Scientist: The surface this minibinder covers on phosphoglycerate mutase from Bacillaceae is a stretch of hydrophobic helix, flanked by tryptophans and a few charged side chains.

The target sequence is MQLGLVRHFNVNHQKPSRWLTADQFRQWVKHYDEAPIGQAENLEGKLDWELCFTSDLSRAVQTAKSLCNCEMIETPLLREIPLTAFSQKKCKLPLALWTLCGRVAWFYSHSSQEETRKDTIRRAEEFIEFIKSSSKNRILIVSHGFFLMELSRALVKAGFTGKNKWHYKNGELLLFEK

The starting binder is SEYDVEYMRIFTALFQIIFKRNYREKSASGGDHEKLMRAIARALAALDRIEAILGPPDVPGFEESVLDRFE

Computed backbone of the complex, before any changes:
């Protein structure tokens, strides 16, 4: 079984030039989630995919549609880890700091975040069990930068071999096989 | 988990990048600005001590654009 992991293409959205309150950060996340992808990128070394699983988030679905003509299955198991403001205080912070603190909060399973780290690991494992029941041999997986770090580690634990990266570029293809 | 230390290394390095960038961008004078710059300098000193314990992340070509992966 060969798996191709892809982070969705870049979203066509402007980063704020100003520091944000918690409410402005939450609004930015909402606008990001609603924004279309930019230009489709041509993936070097394309393989013929028999089946595509995609996150049900619009940016991932749009990416998957541009990459394959095969059967496509949307699943919430491949969603990005939810991100929200780690604090209710009325201070202003740069976007990058809100994002990073949100991911640190996720790492410690802080109550500010909707999904715990254990929940993330569990849905990655659920997804791997789901694809093991497939009769298809070459499967494309379209997901998100932070979740793909957890999914790739879960794949290695499940006995897949592949390049285990700590970051995914938009449109980057990583291959795993078992 | 075996990945926990690498997460901590990545977070530490990303905080250093963010604080160094914002330190440069917020060089304008003022009393509240001066207090902020002192707080950032203290945070960077603490992050340097943490990096000395943990080591740098094992990410080839680690750079500011790694922040974009967290979105």
């Amino acid at each position: 079984m060969q798996l191709g992991l892809v982070r969705h293409f870049n979203v066509n959205h402007q980063k704020p030039s100003r520091w944000l309150t918690a409410d402005q950060f939450r609004q930015w996340v909402k606008h990001y989630d609603e924004a279309p992808i930019g230009q489709a990128e041509n993936l070097e070394g394309k393989l013929d995919w028999e089946l595509c699983f995609t996150s049900d988030l619009s940016r991932a679905v749009q990416t998957a549609k541009s990459l394959c003509n095969c059967e496509m299955i949307e699943t919430p198991l491949l969603r990005e880890i939810p991100l929200t403001a780690f604090s209710q205080k009325k201070c202003k912070l740069p976007l990058a700091l809100w994002t990073l603190c949100g991911r640190v909060a996720w790492f410690y399973s802080h109550s500010s975040q909707e999904e715990t780290r254990k929940d993330t690991i569990r849905r990655a494992e659920e997804f791997i069990e789901f694809i093991k029941s497939s009769s298809k041999n070459r499967i494309l997986i379209v997901s998100h930068g932070f979740f793909l770090m957890e999914l790739s580690r879960a794949l290695v634990k499940a006995g897949f071999t592949g390049k285990n990266k700590w970051h995914y570029k938009n449109g980057e293809l990583l291959l795993f096989e078992k | 988990s075996e990945y926990d230390v690498e997460y901590m290394r990545i977070f530490t390095a990303l905080f250093q990048i963010i604080f160094k960038r914002n330190y440069r961008e917020k060089s304008a004078s003022g009393g509240d600005h001066e207090k902020l710059m002192r707080a950032i300098a203290r945070a960077l000193a603490a992050l340097d001590r943490i990096e000395a314990i943990l080591g740098p992340p094992d990410v080839p070509g680690f750079e500011e654009s790694v922040l974009d992966r967290f979105e």

How do they fit together?

Colleague: The binder's first helix lays F11, F15 and I18 along the target helix from A96 to F107, while its tail reaches target F146, H167 and W28. All the structures and outcomes here are computed, and none is measured. Each variant is compared with the parent, the best design so far, and its edits carry forward only if it ranks higher.

Scientist: Take K26→L with E71→I. Binder K26 rests on target W19, and E71 on target W28.

Colleague: The modelled interface improves, and both edits stay. L26 only grazes W19, but I71 lies against target W28 and Y32. Those rings probably suit a hydrocarbon better than a carboxylate, though the edits share the credit.

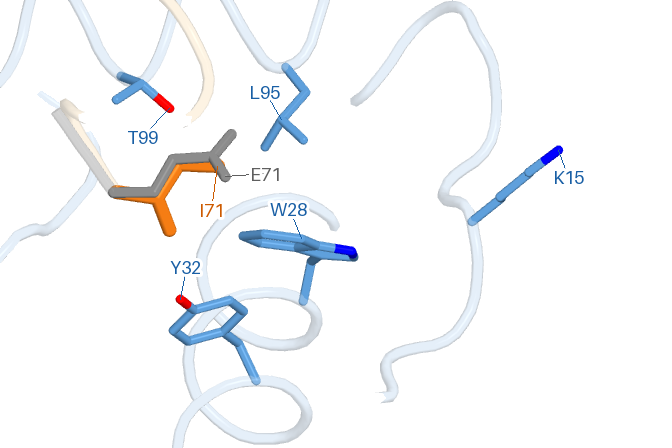
E71→I near target W28 and Y32, with the old side chain gray, the new one orange and target residues blue. Here and below, any dashes link polar atoms that lie close in one sampled model; the discussion ignores those that don't recur across predictions.

Scientist: What about F19→Q and F62→A? The rings contact target L97 and H167, respectively.

Colleague: That variant ranks far lower. It has no reliable placement on the target, so there are no new contacts to read. Removing two aromatics may cost both interface packing and support for the binder's fold.

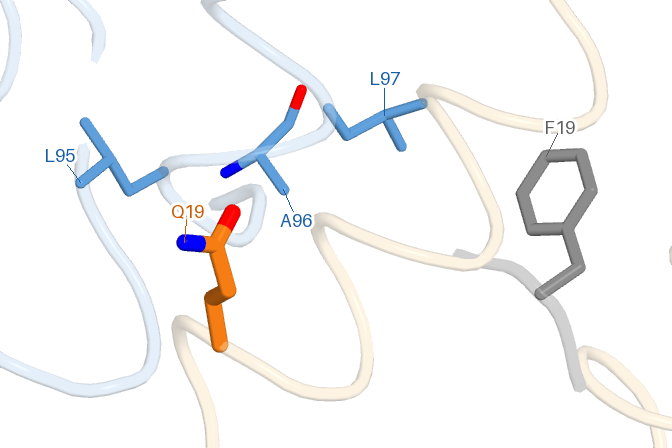
F19→Q, laid onto the parent's pose, beside target L95, A96 and L97.

Scientist: And F15→Y with L67→F? F15 sits among target L97, L100, C101 and V104, while L67 skims target A96.

Colleague: A large predicted loss. The binder shifts, Y15 keeps only L100, and F67 meets target W28, L95 and T99. A hydroxyl may fit poorly in that nonpolar patch, although the bulkier F67 could also drive the shift.

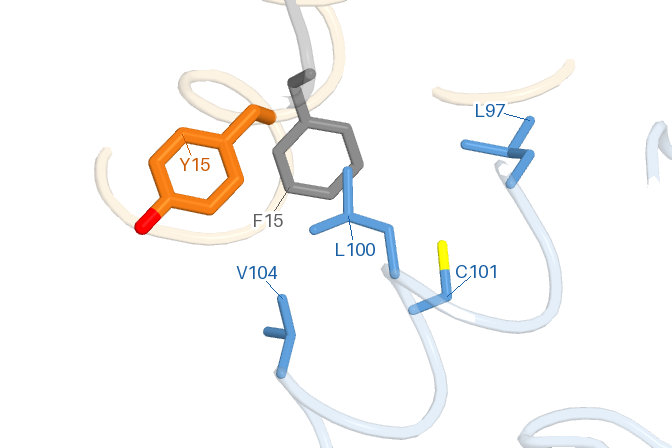
F15→Y with target L97, L100, C101 and V104.

Scientist: How about L14→A and N22→M? L14 touches target L100, and N22 brushes target R18, W19 and P94.

Colleague: This is expected to be a stronger binder and becomes the parent. A14 still reaches L100, and M22 settles against target W19, P94 and L97. Flexible, nonpolar methionine plausibly fills that space better than a short amide. Binder E25 also gains a hydrogen bond to W19.

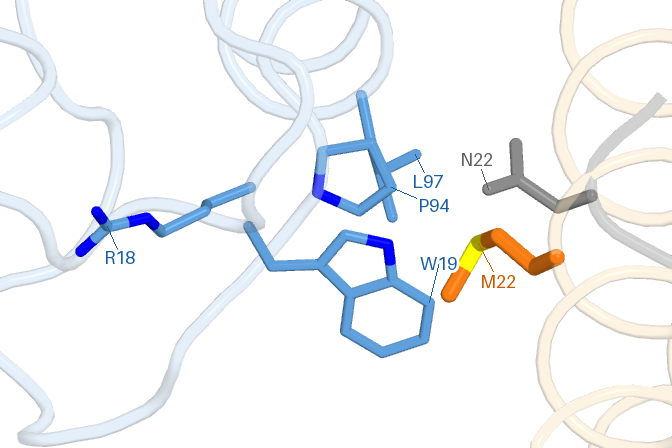
N22→M with target R18, W19, P94 and L97.

Scientist: Then E6→K and E25→Q? E6 lies on target W166, and E25 makes that hydrogen bond.

Colleague: The ranking is about level, so the parent stays. Both contacts survive, suggesting that neither needs a negative charge.

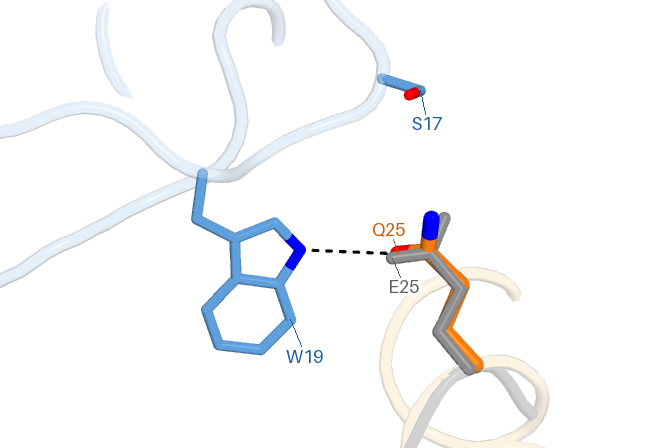
E25→Q beside target S17 and W19.

Scientist: What of K20→R and I71→L? K20 has no lasting target contact, and I71 now leans on target Y32.

Colleague: There is little predicted change. R20 stays off the target, and L71 touches target T99 instead, perhaps trading one modest contact for another.

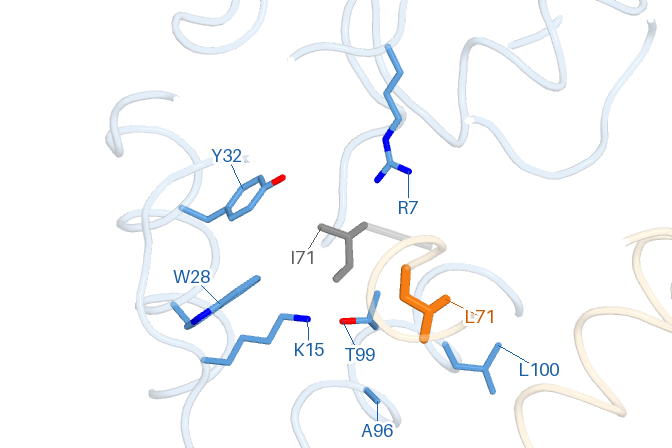
I71→L with target W28, Y32 and T99.

Scientist: And G31→K with M37→K, where neither old residue holds on to the target?

Colleague: It ranks about the same. The lysines make no steady target contact either, which probably explains why their charge matters little.

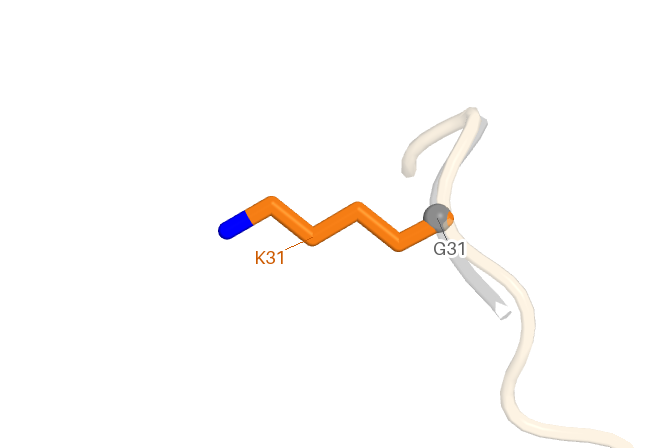
G31→K, with no target residue close enough to draw.

Scientist: Consider F11→W and S65→N. F11 contacts target L100, R103, V104 and F107, and S65 grazes target H167.

Colleague: The modelled interface holds steady. W11 keeps those partners and adds target F146, while N65 brushes target K15. The site seems to accept a larger aromatic without rewarding it.

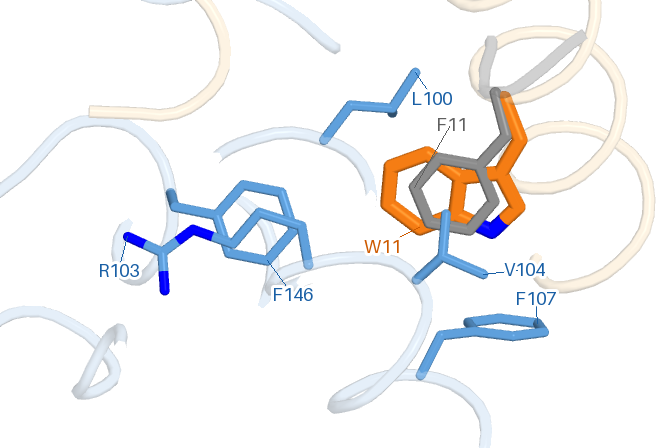
F11→W among target L100, R103, V104, F107 and F146.

Scientist: What happens with L36→I and R69→S? L36 rests on target W19, and R69 on target H167.

Colleague: It is expected to be a much weaker binder, with no dependable bound arrangement to inspect. Serine may be too short to cover H167, or branched isoleucine may disturb the binder's second helix.

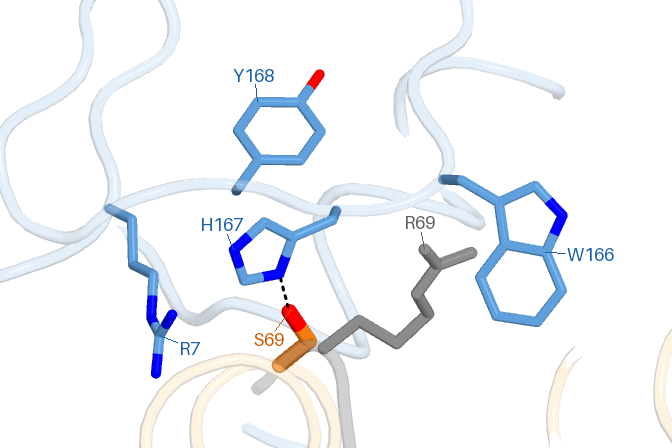
R69→S near target R7, W166, H167 and Y168.

Scientist: How about I10→Y, F11→Q, L67→F and R69→Q? On the target, I10 touches W166, F11 the patch from L100 to F107, L67 just the edge of A96, and R69 H167.

Colleague: The modelled interface deteriorates. Y10 and Q69 keep their partners, and F67 gains several, including target W28 and L95, but Q11 retains only V104. Losing the central ring plausibly outweighs the added packing.

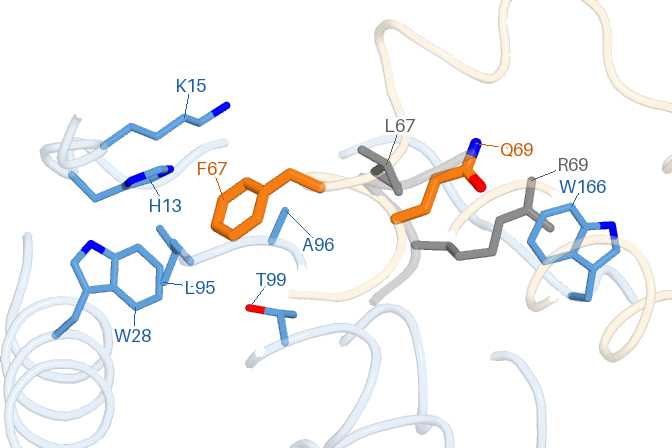
L67→F and R69→Q with target H13, K15, W28, L95 and W166.

Scientist: And F19→L, E25→I, L36→Y and L67→Y? F19 meets target L97, E25 and L36 meet target W19, and L67 skims target A96.

Colleague: Neither a predicted gain nor a loss. L19 loosens on L97, Y36 leaves W19, and I25 replaces a hydrogen bond with packing. Y67 hydrogen-bonds to target H13 and lies against K15 and L95, so the changes may cancel.

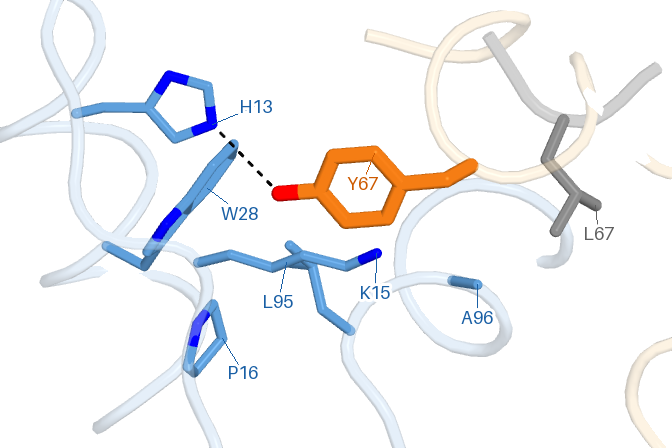
L67→Y beside target H13, K15 and L95.

Scientist: What about I18→L with D68→P? I18 covers target A96, L97 and L100. D68 hydrogen-bonds to target R7 and H167, and pairs with R7's charge.

Colleague: This one ranks lower. L18 misses L100, and P68 hardly reaches R7. Proline has neither a carboxylate nor a backbone NH and may distort the helix, but leucine's different branching could matter too.

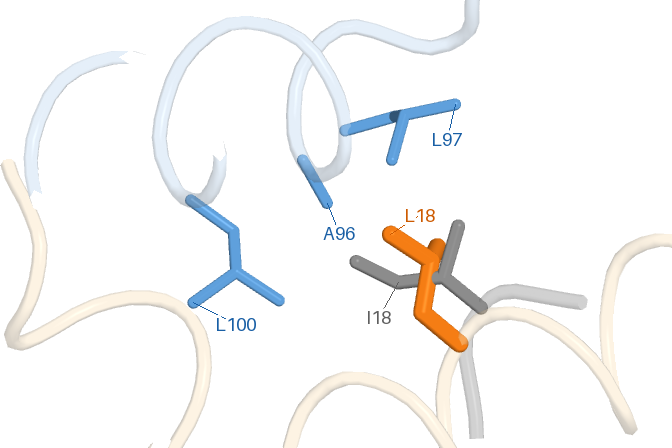
I18→L with target A96, L97 and L100.

Scientist: Take F11→M and F70→Y. Both rings touch target L100 and R103. F11 also meets V104 and F107, while F70 meets F146 and hydrogen-bonds to R103 through its backbone.

Colleague: That is a predicted loss. M11 keeps only L100 and V104, and Y70 only F146. Both lose their packing against R103, suggesting that its long side chain favors nonpolar rings alongside it.

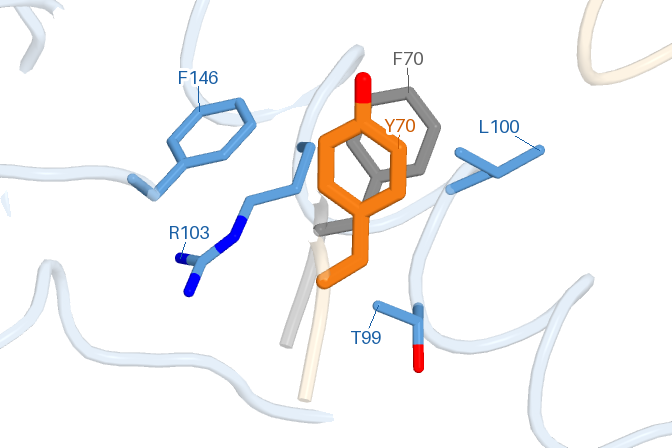
F70→Y with target T99, L100, R103 and F146.

Scientist: Then Y3→F, E6→D, M8→Q and I18→K? On the target, Y3 touches R153 and W166, E6 touches W166, M8 F107, and I18 A96, L97 and L100.

Colleague: The modelled interface deteriorates sharply. F3 loses W166, K18 loses L100, and several contacts with target W19 disappear, although Q8 keeps F107 and D6 gains a salt bridge to R153. Lysine's charge on a hydrophobic patch is a likely cause, but no edit is isolated.

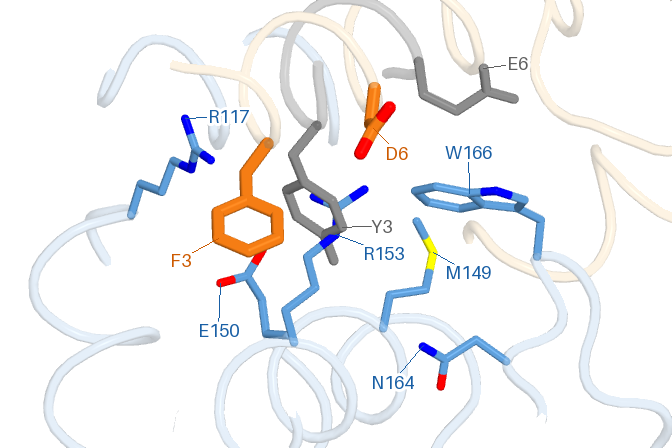
Y3→F and E6→D near target R153, N164 and W166.

Scientist: What of A14→G, A39→R, L67→D and R69→F? A14 touches target L100, A39 has no steady partner, L67 skims target A96, and R69 rests on target H167.

Colleague: A predicted gain, and all four edits carry forward. F69 nestles against target F146, M149, W166 and H167, while G14 and D67 make only glancing contacts and R39 none that lasts. The backbone of binder I71 also hydrogen-bonds to target R103. A ring filling that largely nonpolar pocket is the likeliest reason, though it is not tested alone.

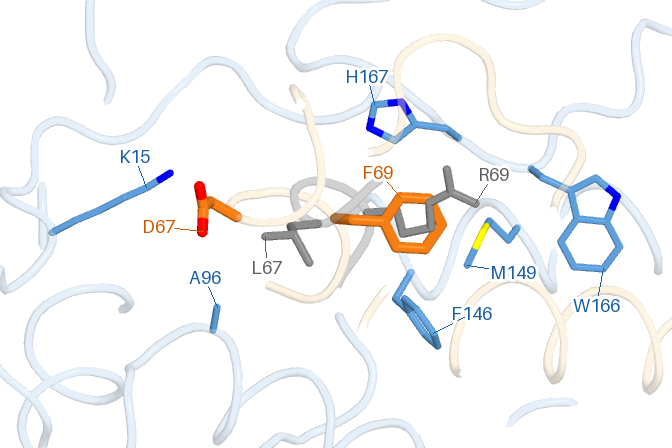
R69→F and L67→D with target K15, F146, M149, W166 and H167.

Scientist: And F15→D, M22→V, F70→Q and I71→Y? On the target, F15 spans L97 to V104, M22 covers W19, P94 and L97, F70 meets T99, L100, R103 and F146, and I71 lies on W28 and Y32.

Colleague: It ranks far lower. D15 keeps only L100, V22 loses L97, and Q70 loses F146. Q70 and Y71 form new hydrogen bonds, including to target T99 and D33, but these apparently cannot repay lost hydrophobic packing and a charge in a nonpolar site.

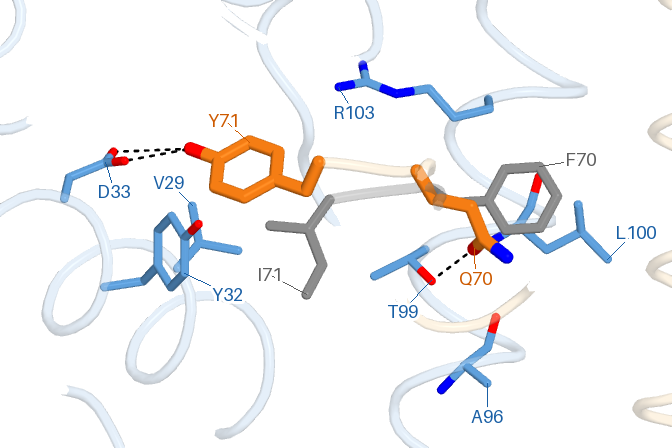
I71→Y and F70→Q with target Y32, D33, T99, L100 and R103.

Scientist: How about Y7→K and M8→K? Y7 contacts target W106, F107, R117, F146 and W166 and hydrogen-bonds to E150. M8 lies on target F107.

Colleague: Predicted binding is about unchanged, so neither is kept. K7 retains F107 and W166 and forms a salt bridge with E150, which may offset the lost ring. K8 still reaches F107.

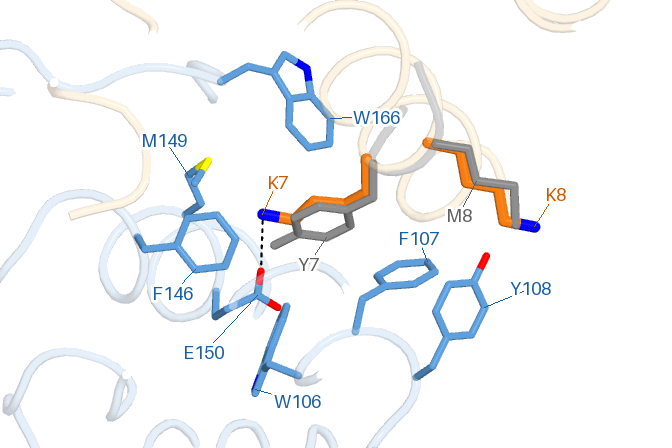
Y7→K and M8→K with target W106, F107, E150 and W166.

Scientist: And R24→K with I71→L? R24 has no steady partner, while I71 contacts target W28, Y32 and, through its backbone, R103.

Colleague: The two designs rank about equally. K24 stays off the target and L71 keeps those contacts, so either aliphatic shape seems to serve.

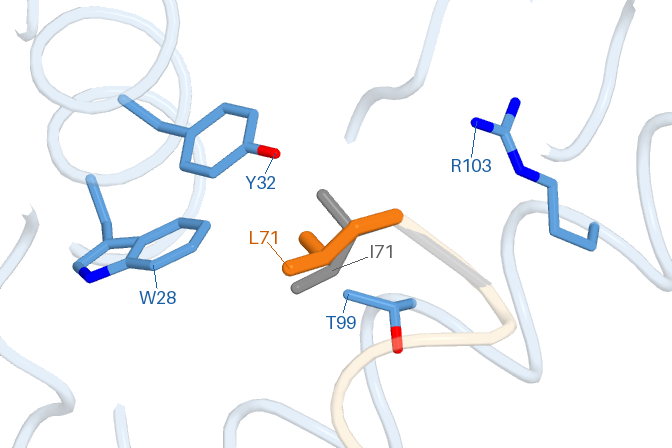
I71→L beside target W28, Y32, T99 and R103.

Scientist: Which design comes out on top?

Colleague: The one carrying K26→L, E71→I, N22→M, A39→R, L67→D, R69→F and, by way of alanine, L14→G. It is expected to be a far stronger binder than the start, and its interface is confidently predicted.

Its sequence is SEYDVEYMRIFTAGFQIIFKRMYRELSASGGDHEKLMRRIARALAALDRIEAILGPPDVPGFEESVDDFFI

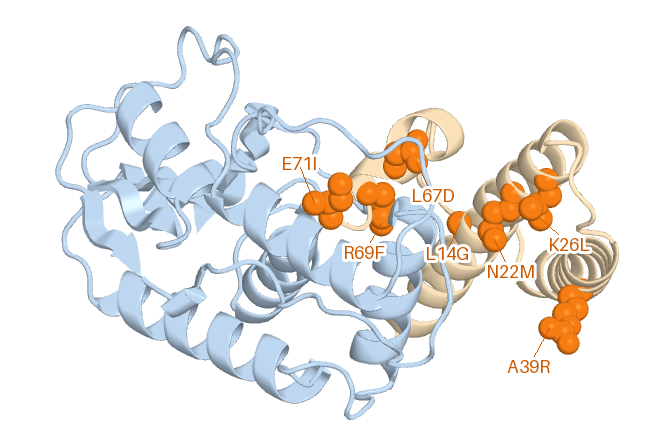
The whole final complex, with the target pale blue, the binder pale orange and side chains that differ from the start as orange spheres.

Scientist: So what does this target want from a binder?

Colleague: The edits come in groups, so single positions are judged by inference. The predictions favor a hydrophobic stripe along target A96 to F107: a large aromatic at binder position 11, phenylalanine at 15, isoleucine at 18 and a nonpolar residue at 19, with methionine at 22 extending it to target W19. In the tail, they favor phenylalanine at 69 against target F146, M149 and W166, phenylalanine at 70 beside target R103, and isoleucine or leucine at 71 on target W28 and Y32.

Binder position 7 can meet target E150 with tyrosine or lysine, and positions 6, 8 and 25 also allow some variety. The predictions disfavor charged or polar replacements at 11, 15, 18 and 70, and proline at 68 beside target R7. Extra contacts around the edge do not appear to make up for losing that hydrophobic center.